Antibody substitutions against a PRD domain-containing protein

An aspartate on a helix, surrounded by heavy-chain side chains, is the landmark of this site on a PRD domain-containing protein from Eubacteriales. All structures and outcomes here are a model's predictions, plausible but untested by experiment.

The target sequence: MELTLRLDILRDAGQLSKENYNKIIQVINYFEEKRGVKLLEDNASMFITHLCSALGRIEENNLVNKLDDVVAQSLKENENYDEALKVAKDLEAVLGEIPDSELDFIVMHVCTLI

The starting antibody variable domains: VH: QVQLQQSGTELKKPGASVKISCKATGYIYKYDSIEWIKQRPGHGLEWIGEINPSSGRTNYNENFKGKATFTANTSSNTVYMQLSSLTSEDSAVYYCARSRRRIQIDYWGQGTLVTVSA VL: DIVMTQSQKFMSTSVGDRVSVTCKASQNIINALAWYQEKPGQSPKTLIYSATSRASGVPDRFTGSASGTDFTLTITNVQSEDLAEYFCQQLFKDPDTFGGGTKLEIK

Predicted starting complex, target first:
Amino acid sequence: MELTLRLDILRDAGQLSKENYNKIIQVINYFEEKRGVKLLEDNASMFITHLCSALGRIEENNLVNKLDDVVAQSLKENENYDEALKVAKDLEAVLGEIPDSELDFIVMHVCTLI
Amino acid sequence: QVQLQQSGTELKKPGASVKISCKATGYIYKYDSIEWIKQRPGHGLEWIGEINPSSGRTNYNENFKGKATFTANTSSNTVYMQLSSLTSEDSAVYYCARSRRRIQIDYWGQGTLVTVSA
Amino acid sequence: DIVMTQSQKFMSTSVGDRVSVTCKASQNIINALAWYQEKPGQSPKTLIYSATSRASGVPDRFTGSASGTDFTLTITNVQSEDLAEYFCQQLFKDPDTFGGGTKLEIK
């Protein structure tokens, strides 16, 4: 299944707003244009699905529990952590401010993409 | 190549309703939409909403909820817009248009003139 | 709702000129913007999508550009067939909204 087909399905099901659809498309473009990483269904389906859910929660001001402290410390030891954090900050230009409770989950996904 | 053929001009009295058809020839991607757009002289263009012609799923501009209703007939590849409780403010040209990949409208119907007068 | 403002309702030009039609969004729309041409007696035609991409079959003399929330349609070497009304649309957030239009005339 193509990654854009996943987004089409979510929008058709009423689970992804037009605004958030546009934001996710720009995230996909960011990785290809600025990082040389082509997001595909088999490498990014979980990341993209997570972003869709996170954007919905952010719009509703629904807090999630942040990443467990032990797992968050392990994440900071990942060899890609610093670069992934920079990517997550770059994505705020498209996504808007990422709440602290969402940031480590997004960084964790990004570590697997870079 | 897609073409959108709309039904002809309508003359209506206030309080009536009207149903405009938009028939697509050619392929429409399962998740693309048909948009409905109102044009009045001096008031510019207004987006009424959209319908997925394959699933029948609709999305309306809040300003047109209760005024416009979209339906689809998948066997004839046709979508419809019904306008209810017509007033002079509903006198306009109405376009259907295909929205491709959610980034552009790429084909427009020829327009349907609706005139509401006493 | 996102307001799209075309401050010039009318512009006059001559064949061969360069003209620019402007459109301003009331918020960031991350370049989810289209430009349309509507000639008298015809339905609209898409010229530009995604702020800068030309639609199929649109001549190179039509160029879209963006700076933040300011968007511009530029027509170089204006031809007599370019006499039309031009309007922008944001496709970022529902409801989609249009600019008020700019009528281009030849002196």

Numbering runs sequentially along each chain. Antibody residues are marked heavy or light, and all others belong to the target. At the outset, heavy Tyr31, Asn52 and Arg57 meet that aspartate, Asp12, while the light chain faces Lys18, Glu19, Asn22, Lys23 and Gln26. Each step modifies the running best and is compared with it.

Is heavy Arg101Lys bad news for binding?

Prediction: No, it is neutral news. In CDR-H3, the arginine only grazes Thr4 and Tyr21. Lysine hydrogen-bonds to Thr4, rests against Tyr21 and bonds to Arg11 through its backbone. These contacts bring no clear gain, perhaps because the charge is unchanged, and arginine stays.

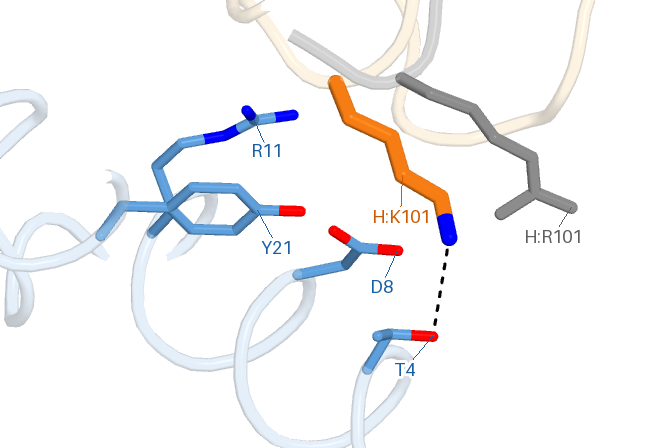
Heavy Arg101Lys near Thr4, Arg11 and Tyr21, with the old side chain gray, the new one orange and target residues blue. Throughout, dashed lines are the polar contacts of just the one model drawn; the text goes by what most predictions agree on, which may be fewer bonds.

With heavy Tyr31Asn and light Ile30Ser, would the complex be more or less stable?

Prediction: Far less stable. The CDR-H1 tyrosine covers Leu5, Asp8, Ile9 and Asp12, and the CDR-L1 isoleucine lies against Asn22, Lys23 and Gln26. The variant cannot be placed reliably. Smaller polar residues probably sacrifice packing, though neither substitution can be blamed alone.

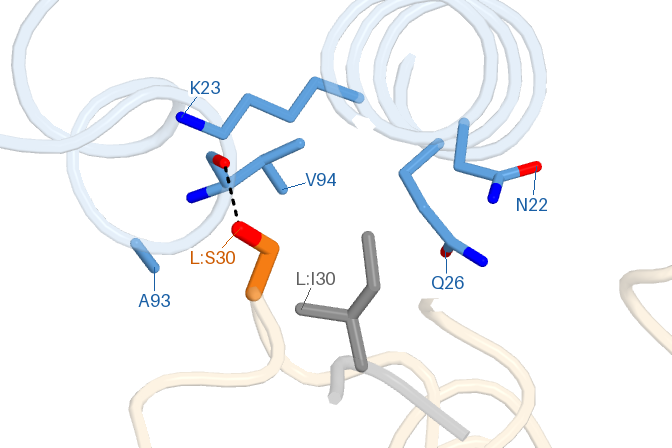
Light Ile30Ser beside Asn22, Lys23 and Gln26.

Any binding penalty from heavy Ser55Glu, heavy Arg57Asn and light Ala32Gly?

Prediction: Yes, a large one, with no dependable binding position. In CDR-H2, heavy Arg57 leans on Asp12 and bonds to its backbone, while heavy Ser55 skims it. Light Ala32 just brushes Asn22. Removing a positive charge and adding a negative one near Asp12 is plausibly repulsive.

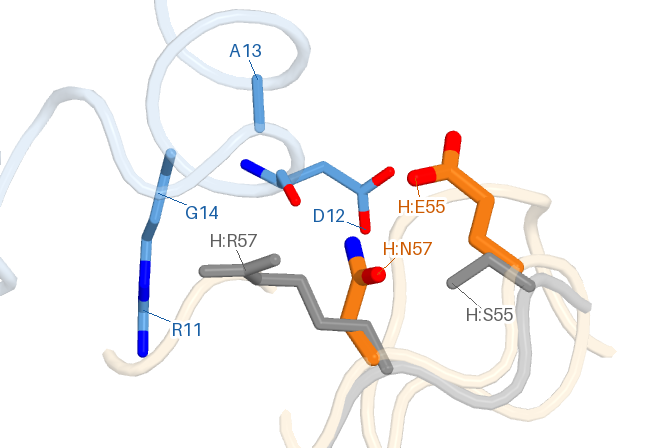
Heavy Arg57Asn and Ser55Glu near Arg11 and Asp12, overlaid on the earlier pose.

Do heavy Ser55Gly, heavy Arg57Tyr and light Asn28Arg damage binding?

Prediction: They do, severely, leaving the arrangement uncertain. Heavy Ser55 and light Asn28 make only glancing contact, with Asp12 and Ala93 respectively. Losing heavy Arg57's hold on Asp12 is therefore the likeliest cause, though it is not isolated.

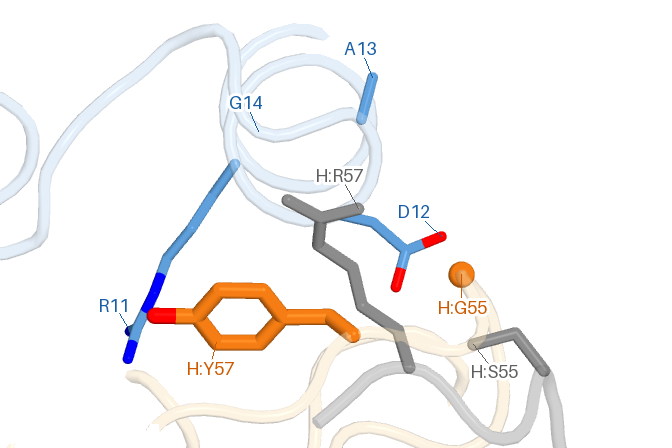
Heavy Arg57Tyr and Ser55Gly near Arg11 and Asp12, overlaid on the earlier pose.

Would heavy Ser55Lys count as affinity-maturing?

Prediction: No, affinity stays about flat. Lysine turns a faint contact with Asp12 into a salt bridge. Meanwhile heavy Glu50 loses its bridge to Arg11, and heavy Arg102 gains a backbone bond to Lys18 but comes near its like charge. These effects may cancel, and serine stays.

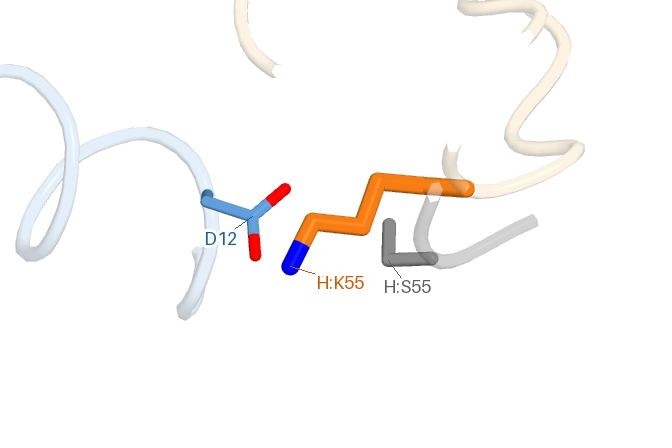
Heavy Ser55Lys beside Asp12.

Are heavy Tyr31Leu, heavy Ser55Gln and light Leu91Trp bad news for binding?

Prediction: Yes, binding suffers badly, and no convincing complex emerges. Leucine may not replace the broad ring over Leu5 and Ile9. Tryptophan could also crowd CDR-L3, where the backbone of light Leu91 bonds to Asn22. Glutamine's part near Asp12 is unclear.

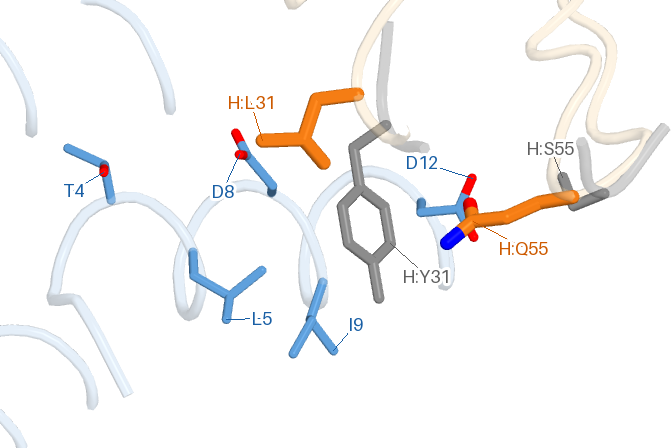
Heavy Tyr31Leu and Ser55Gln near Leu5, Ile9 and Asp12, overlaid on the earlier pose.

Would heavy Tyr29Asn, heavy Glu50Ser and light Phe92Ser make the complex more or less stable?

Prediction: Much less stable. Heavy Tyr29 hydrogen-bonds to Asp8, heavy Glu50 pairs with Arg11, and light Phe92 spreads across Glu19, Asn22 and Lys23. The shorter replacements probably cannot reach as far, but their placement is too uncertain to confirm this.

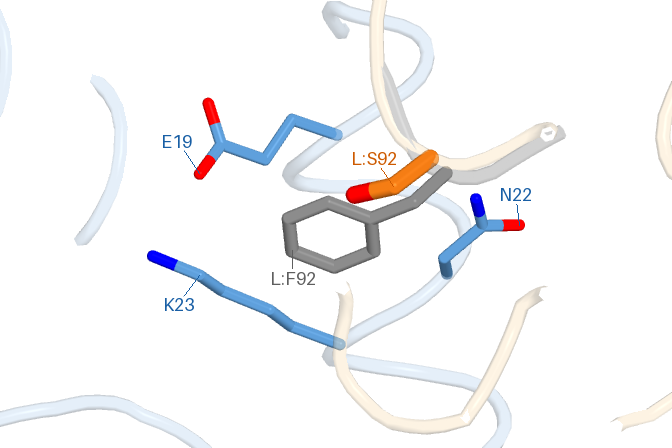
Light Phe92Ser beside Glu19, Asn22 and Lys23.

Is there a binding penalty from heavy Ser55Lys, light Leu91Trp and light Lys93Tyr?

Prediction: Yes, a steep one, without a trustworthy pose. Heavy Ser55Lys is neutral alone, so suspicion falls on CDR-L3. Tyrosine cannot reproduce light Lys93's salt bridge with Glu19, and tryptophan again adds bulk by Asn22.

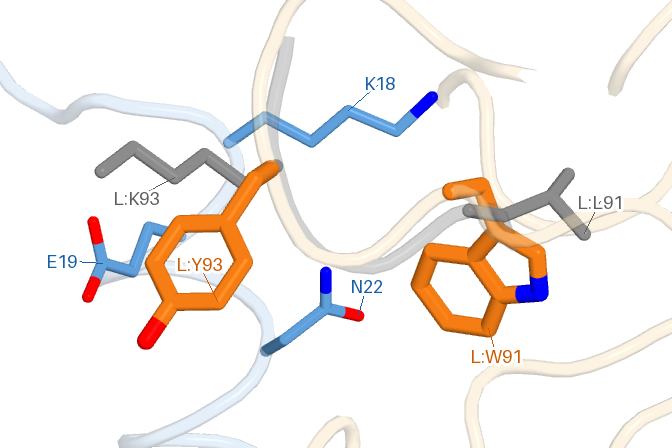
Light Leu91Trp and Lys93Tyr near Lys18, Glu19 and Asn22, overlaid on the earlier pose.

Does light Ile30Leu damage binding?

Prediction: It does not; binding improves. Leucine keeps Lys23 and Gln26 but trades Asn22 for the hydrophobic Val94. Branching farther from the backbone seems to suit this patch. Elsewhere, light Asp94 gains a salt bridge with Arg11, although heavy Arg57 nears that same positive charge. This becomes the running best.

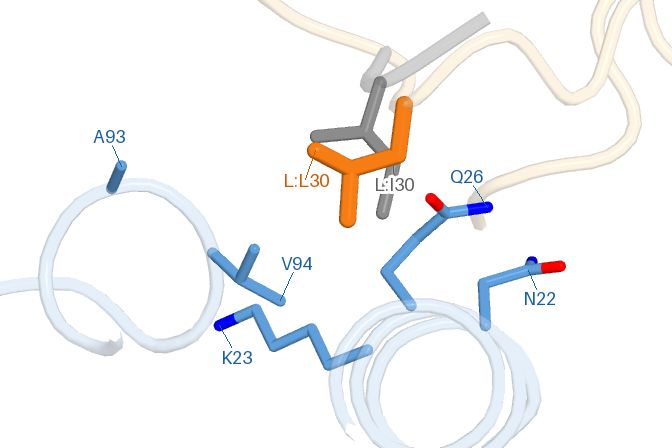
Light Ile30Leu among Asn22, Lys23, Gln26 and Val94.

Would heavy Ser33Tyr with light Leu91Gln be considered affinity-maturing?

Prediction: Yes, the pair matures affinity. The CDR-H1 serine has no lasting contact, whereas tyrosine reaches far enough to lie against Arg11 and hydrogen-bond to Asp12. Glutamine preserves the backbone bond to Asn22. Heavy Ile103 also settles against Lys18, and heavy Arg57 and Arg102 no longer crowd Arg11's charge. The tyrosine is an appealing explanation, but the substitutions are only tested together. Both carry forward.

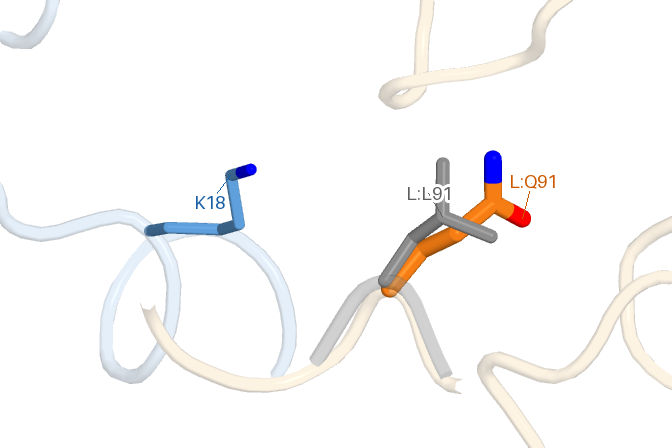
Light Leu91Gln with Lys18.

Is heavy Asn52Val bad news for binding?

Prediction: Yes, binding falls sharply. The CDR-H2 asparagine hydrogen-bonds to Asp12, which valine's nonpolar side chain cannot do. A bond that heavy Ser55 now makes to Asp12 also disappears, as does heavy Ile103's contact with Lys18. The aspartate appears to need a hydrogen-bond donor here.

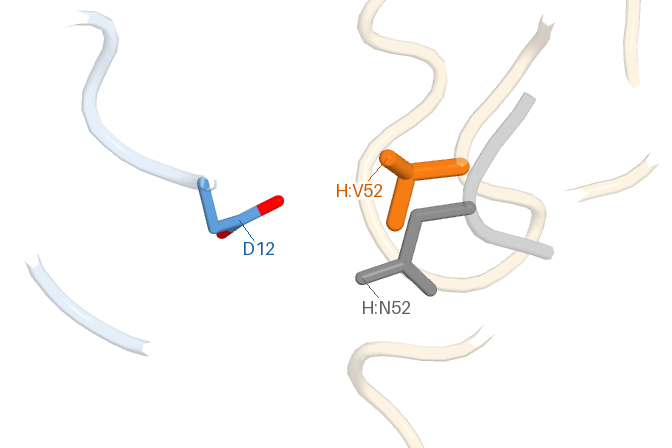
Heavy Asn52Val beside Asp12.

If heavy Glu50Pro, Asn59Gln and Arg102Gly went in, would the complex be more or less stable?

Prediction: More stable. Proline gives up the salt bridge to Arg11, and neither residue at heavy 59 holds the target. Heavy Arg102 only skims Tyr21 and Ile25, while glycine sits loosely by Arg11 and Lys18. Heavy Arg101 gains contact with Asp8, and heavy Tyr33 leaves Arg11. Removing a bulky cation near basic residues may help, but the contacts do not clearly explain the gain. All three join the running best.

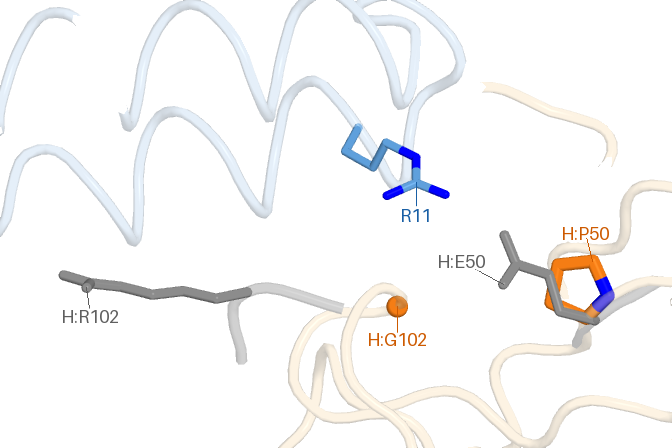
Heavy Arg102Gly and Glu50Pro near Arg11, with the old binder overlaid on the new pose.

Do heavy Asn52Asp, heavy Arg57Ser and light Leu30Gly carry a binding penalty?

Prediction: Yes, a major one, and the model finds no settled fit. Aspartate replaces a donor to Asp12 with a like charge. Serine is probably too short for heavy Arg57's bonds to the backbone of Arg11 and Asp12. Glycine has no side chain to offer Lys23, Gln26 and Val94. Any of these could contribute.

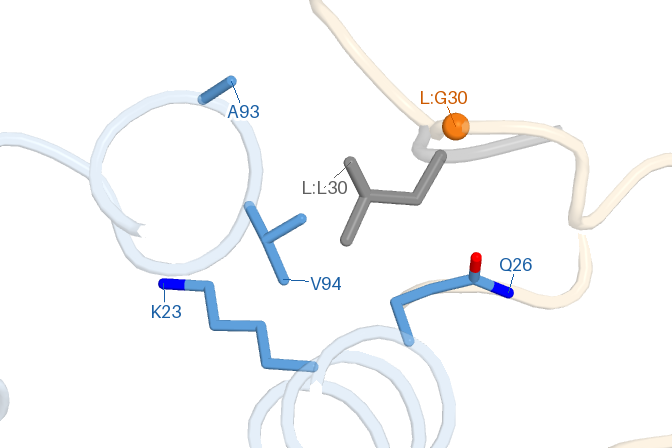
Light Leu30Gly near Lys23, Gln26 and Val94, overlaid on the earlier pose.

Is binding damaged by heavy Tyr31Glu and Ser55Gly?

Prediction: It is, greatly. Glutamate keeps none of the ring's packing on Leu5, Asp8, Ile9 and Asp12, and glycine drops the hydrogen bond to Asp12. Heavy Tyr29 also releases Asp8. An acid likely suits this hydrophobic and acidic surface poorly.

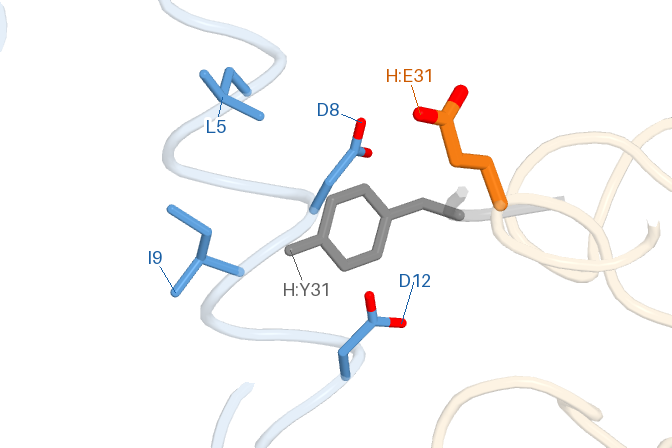
Heavy Tyr31Glu facing Leu5, Asp8, Ile9 and Asp12.

Are light Asn28Asp and Phe92Gln affinity-maturing?

Prediction: No, they erode affinity. Aspartate loses a marginal contact with Ala93. Glutamine retains the backbone bonds to Glu19 and Asn22 and adds a bond to Glu19's backbone, but lacks the ring's packing. Light Leu30 also slips off Lys23. Polar bonding seemingly cannot replace that buried surface.

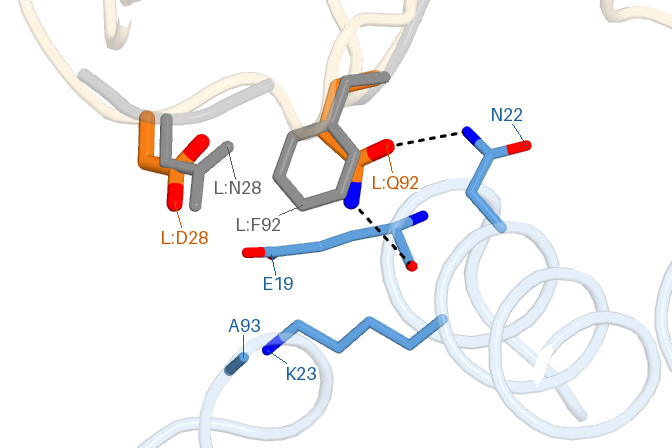
Light Phe92Gln and Asn28Asp with Glu19, Asn22, Lys23 and Ala93.

Are light Phe92Leu and Asp94Gly bad news for binding?

Prediction: Yes, binding suffers. Leucine still touches Glu19 and Asn22 but loses Lys23 and the backbone bond to Glu19. Glycine forfeits the salt bridge with Lys18, which heavy Ile103 also leaves. A new backbone bond from heavy Gly102 to Lys18 apparently does not compensate.

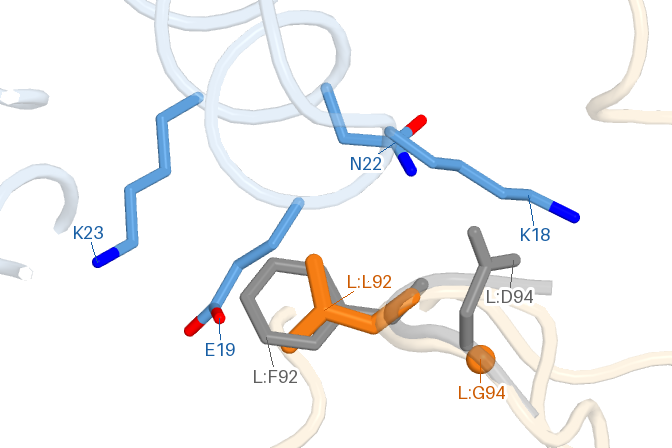
Light Phe92Leu and Asp94Gly near Lys18, Glu19, Asn22 and Lys23.

Would heavy Ile103Val, light Leu30Pro and light Phe92Tyr leave the complex more or less stable?

Prediction: Less stable. Valine keeps Tyr21 but loses Lys18. Proline keeps Gln26 but loses Lys23 and Val94. Tyrosine preserves the backbone bonds yet also misses Lys23. The combined loss of packing probably explains the decline.

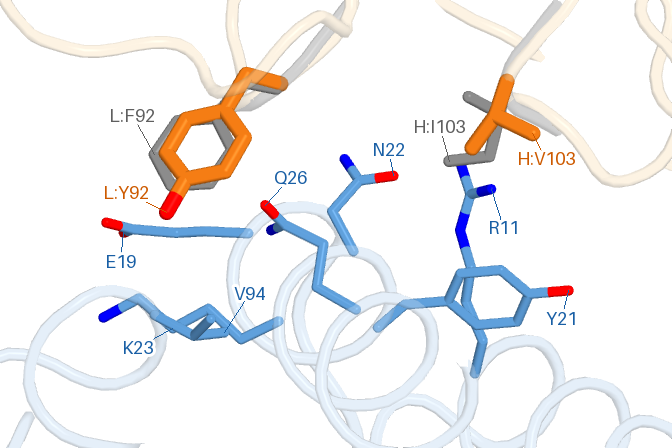
Light Phe92Tyr and heavy Ile103Val near Glu19, Tyr21, Asn22 and Lys23.

The best design overall carries heavy Ser33Tyr, Glu50Pro, Asn59Gln and Arg102Gly with light Ile30Leu and Leu91Gln. It is predicted to bind far better than the starting antibody, and its interface is modelled with confidence.

Its sequences: VH: QVQLQQSGTELKKPGASVKISCKATGYIYKYDYIEWIKQRPGHGLEWIGPINPSSGRTQYNENFKGKATFTANTSSNTVYMQLSSLTSEDSAVYYCARSRRGIQIDYWGQGTLVTVSA VL: DIVMTQSQKFMSTSVGDRVSVTCKASQNILNALAWYQEKPGQSPKTLIYSATSRASGVPDRFTGSASGTDFTLTITNVQSEDLAEYFCQQQFKDPDTFGGGTKLEIK

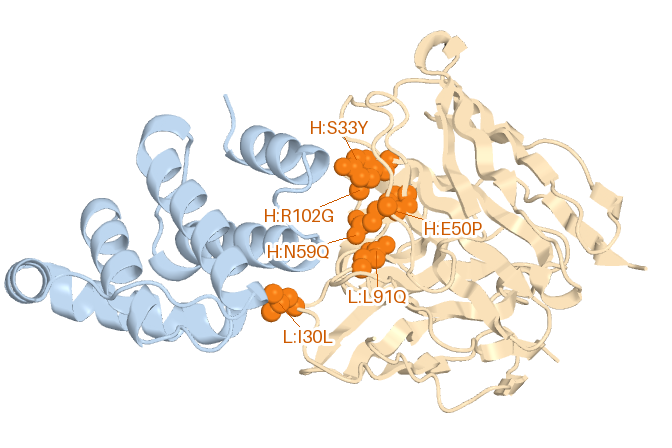
The final complex, with the target pale blue, the binder pale orange and side chains that differ from the start as orange spheres.

What does this target want from a binder? The predictions favor hydrogen-bond donors around Asp12, supplied by heavy Tyr33, Asn52 and Ser55, with heavy Arg57 holding the adjacent backbone. Heavy Asn52 has the most direct support. Heavy Tyr31 provides a broad ring over Leu5 and Ile9, while heavy Tyr29 and Arg101 answer Asp8.

Across the rest of the site, the predictions favor close packing and opposite charges. Light Leu30 reaches Val94, light Phe92 spans Glu19, Asn22 and Lys23, and heavy Ile103 meets Lys18 and Tyr21. Light Asp94 and Asp96 pair with Lys18, and light Lys93 with Glu19.

The predictions argue against losing heavy Asn52's donor, placing acids near Asp12, shrinking the packing residues or putting tryptophan at light 91, although most of these warnings rest on combined substitutions. An extra salt bridge alone does not guarantee a predicted gain.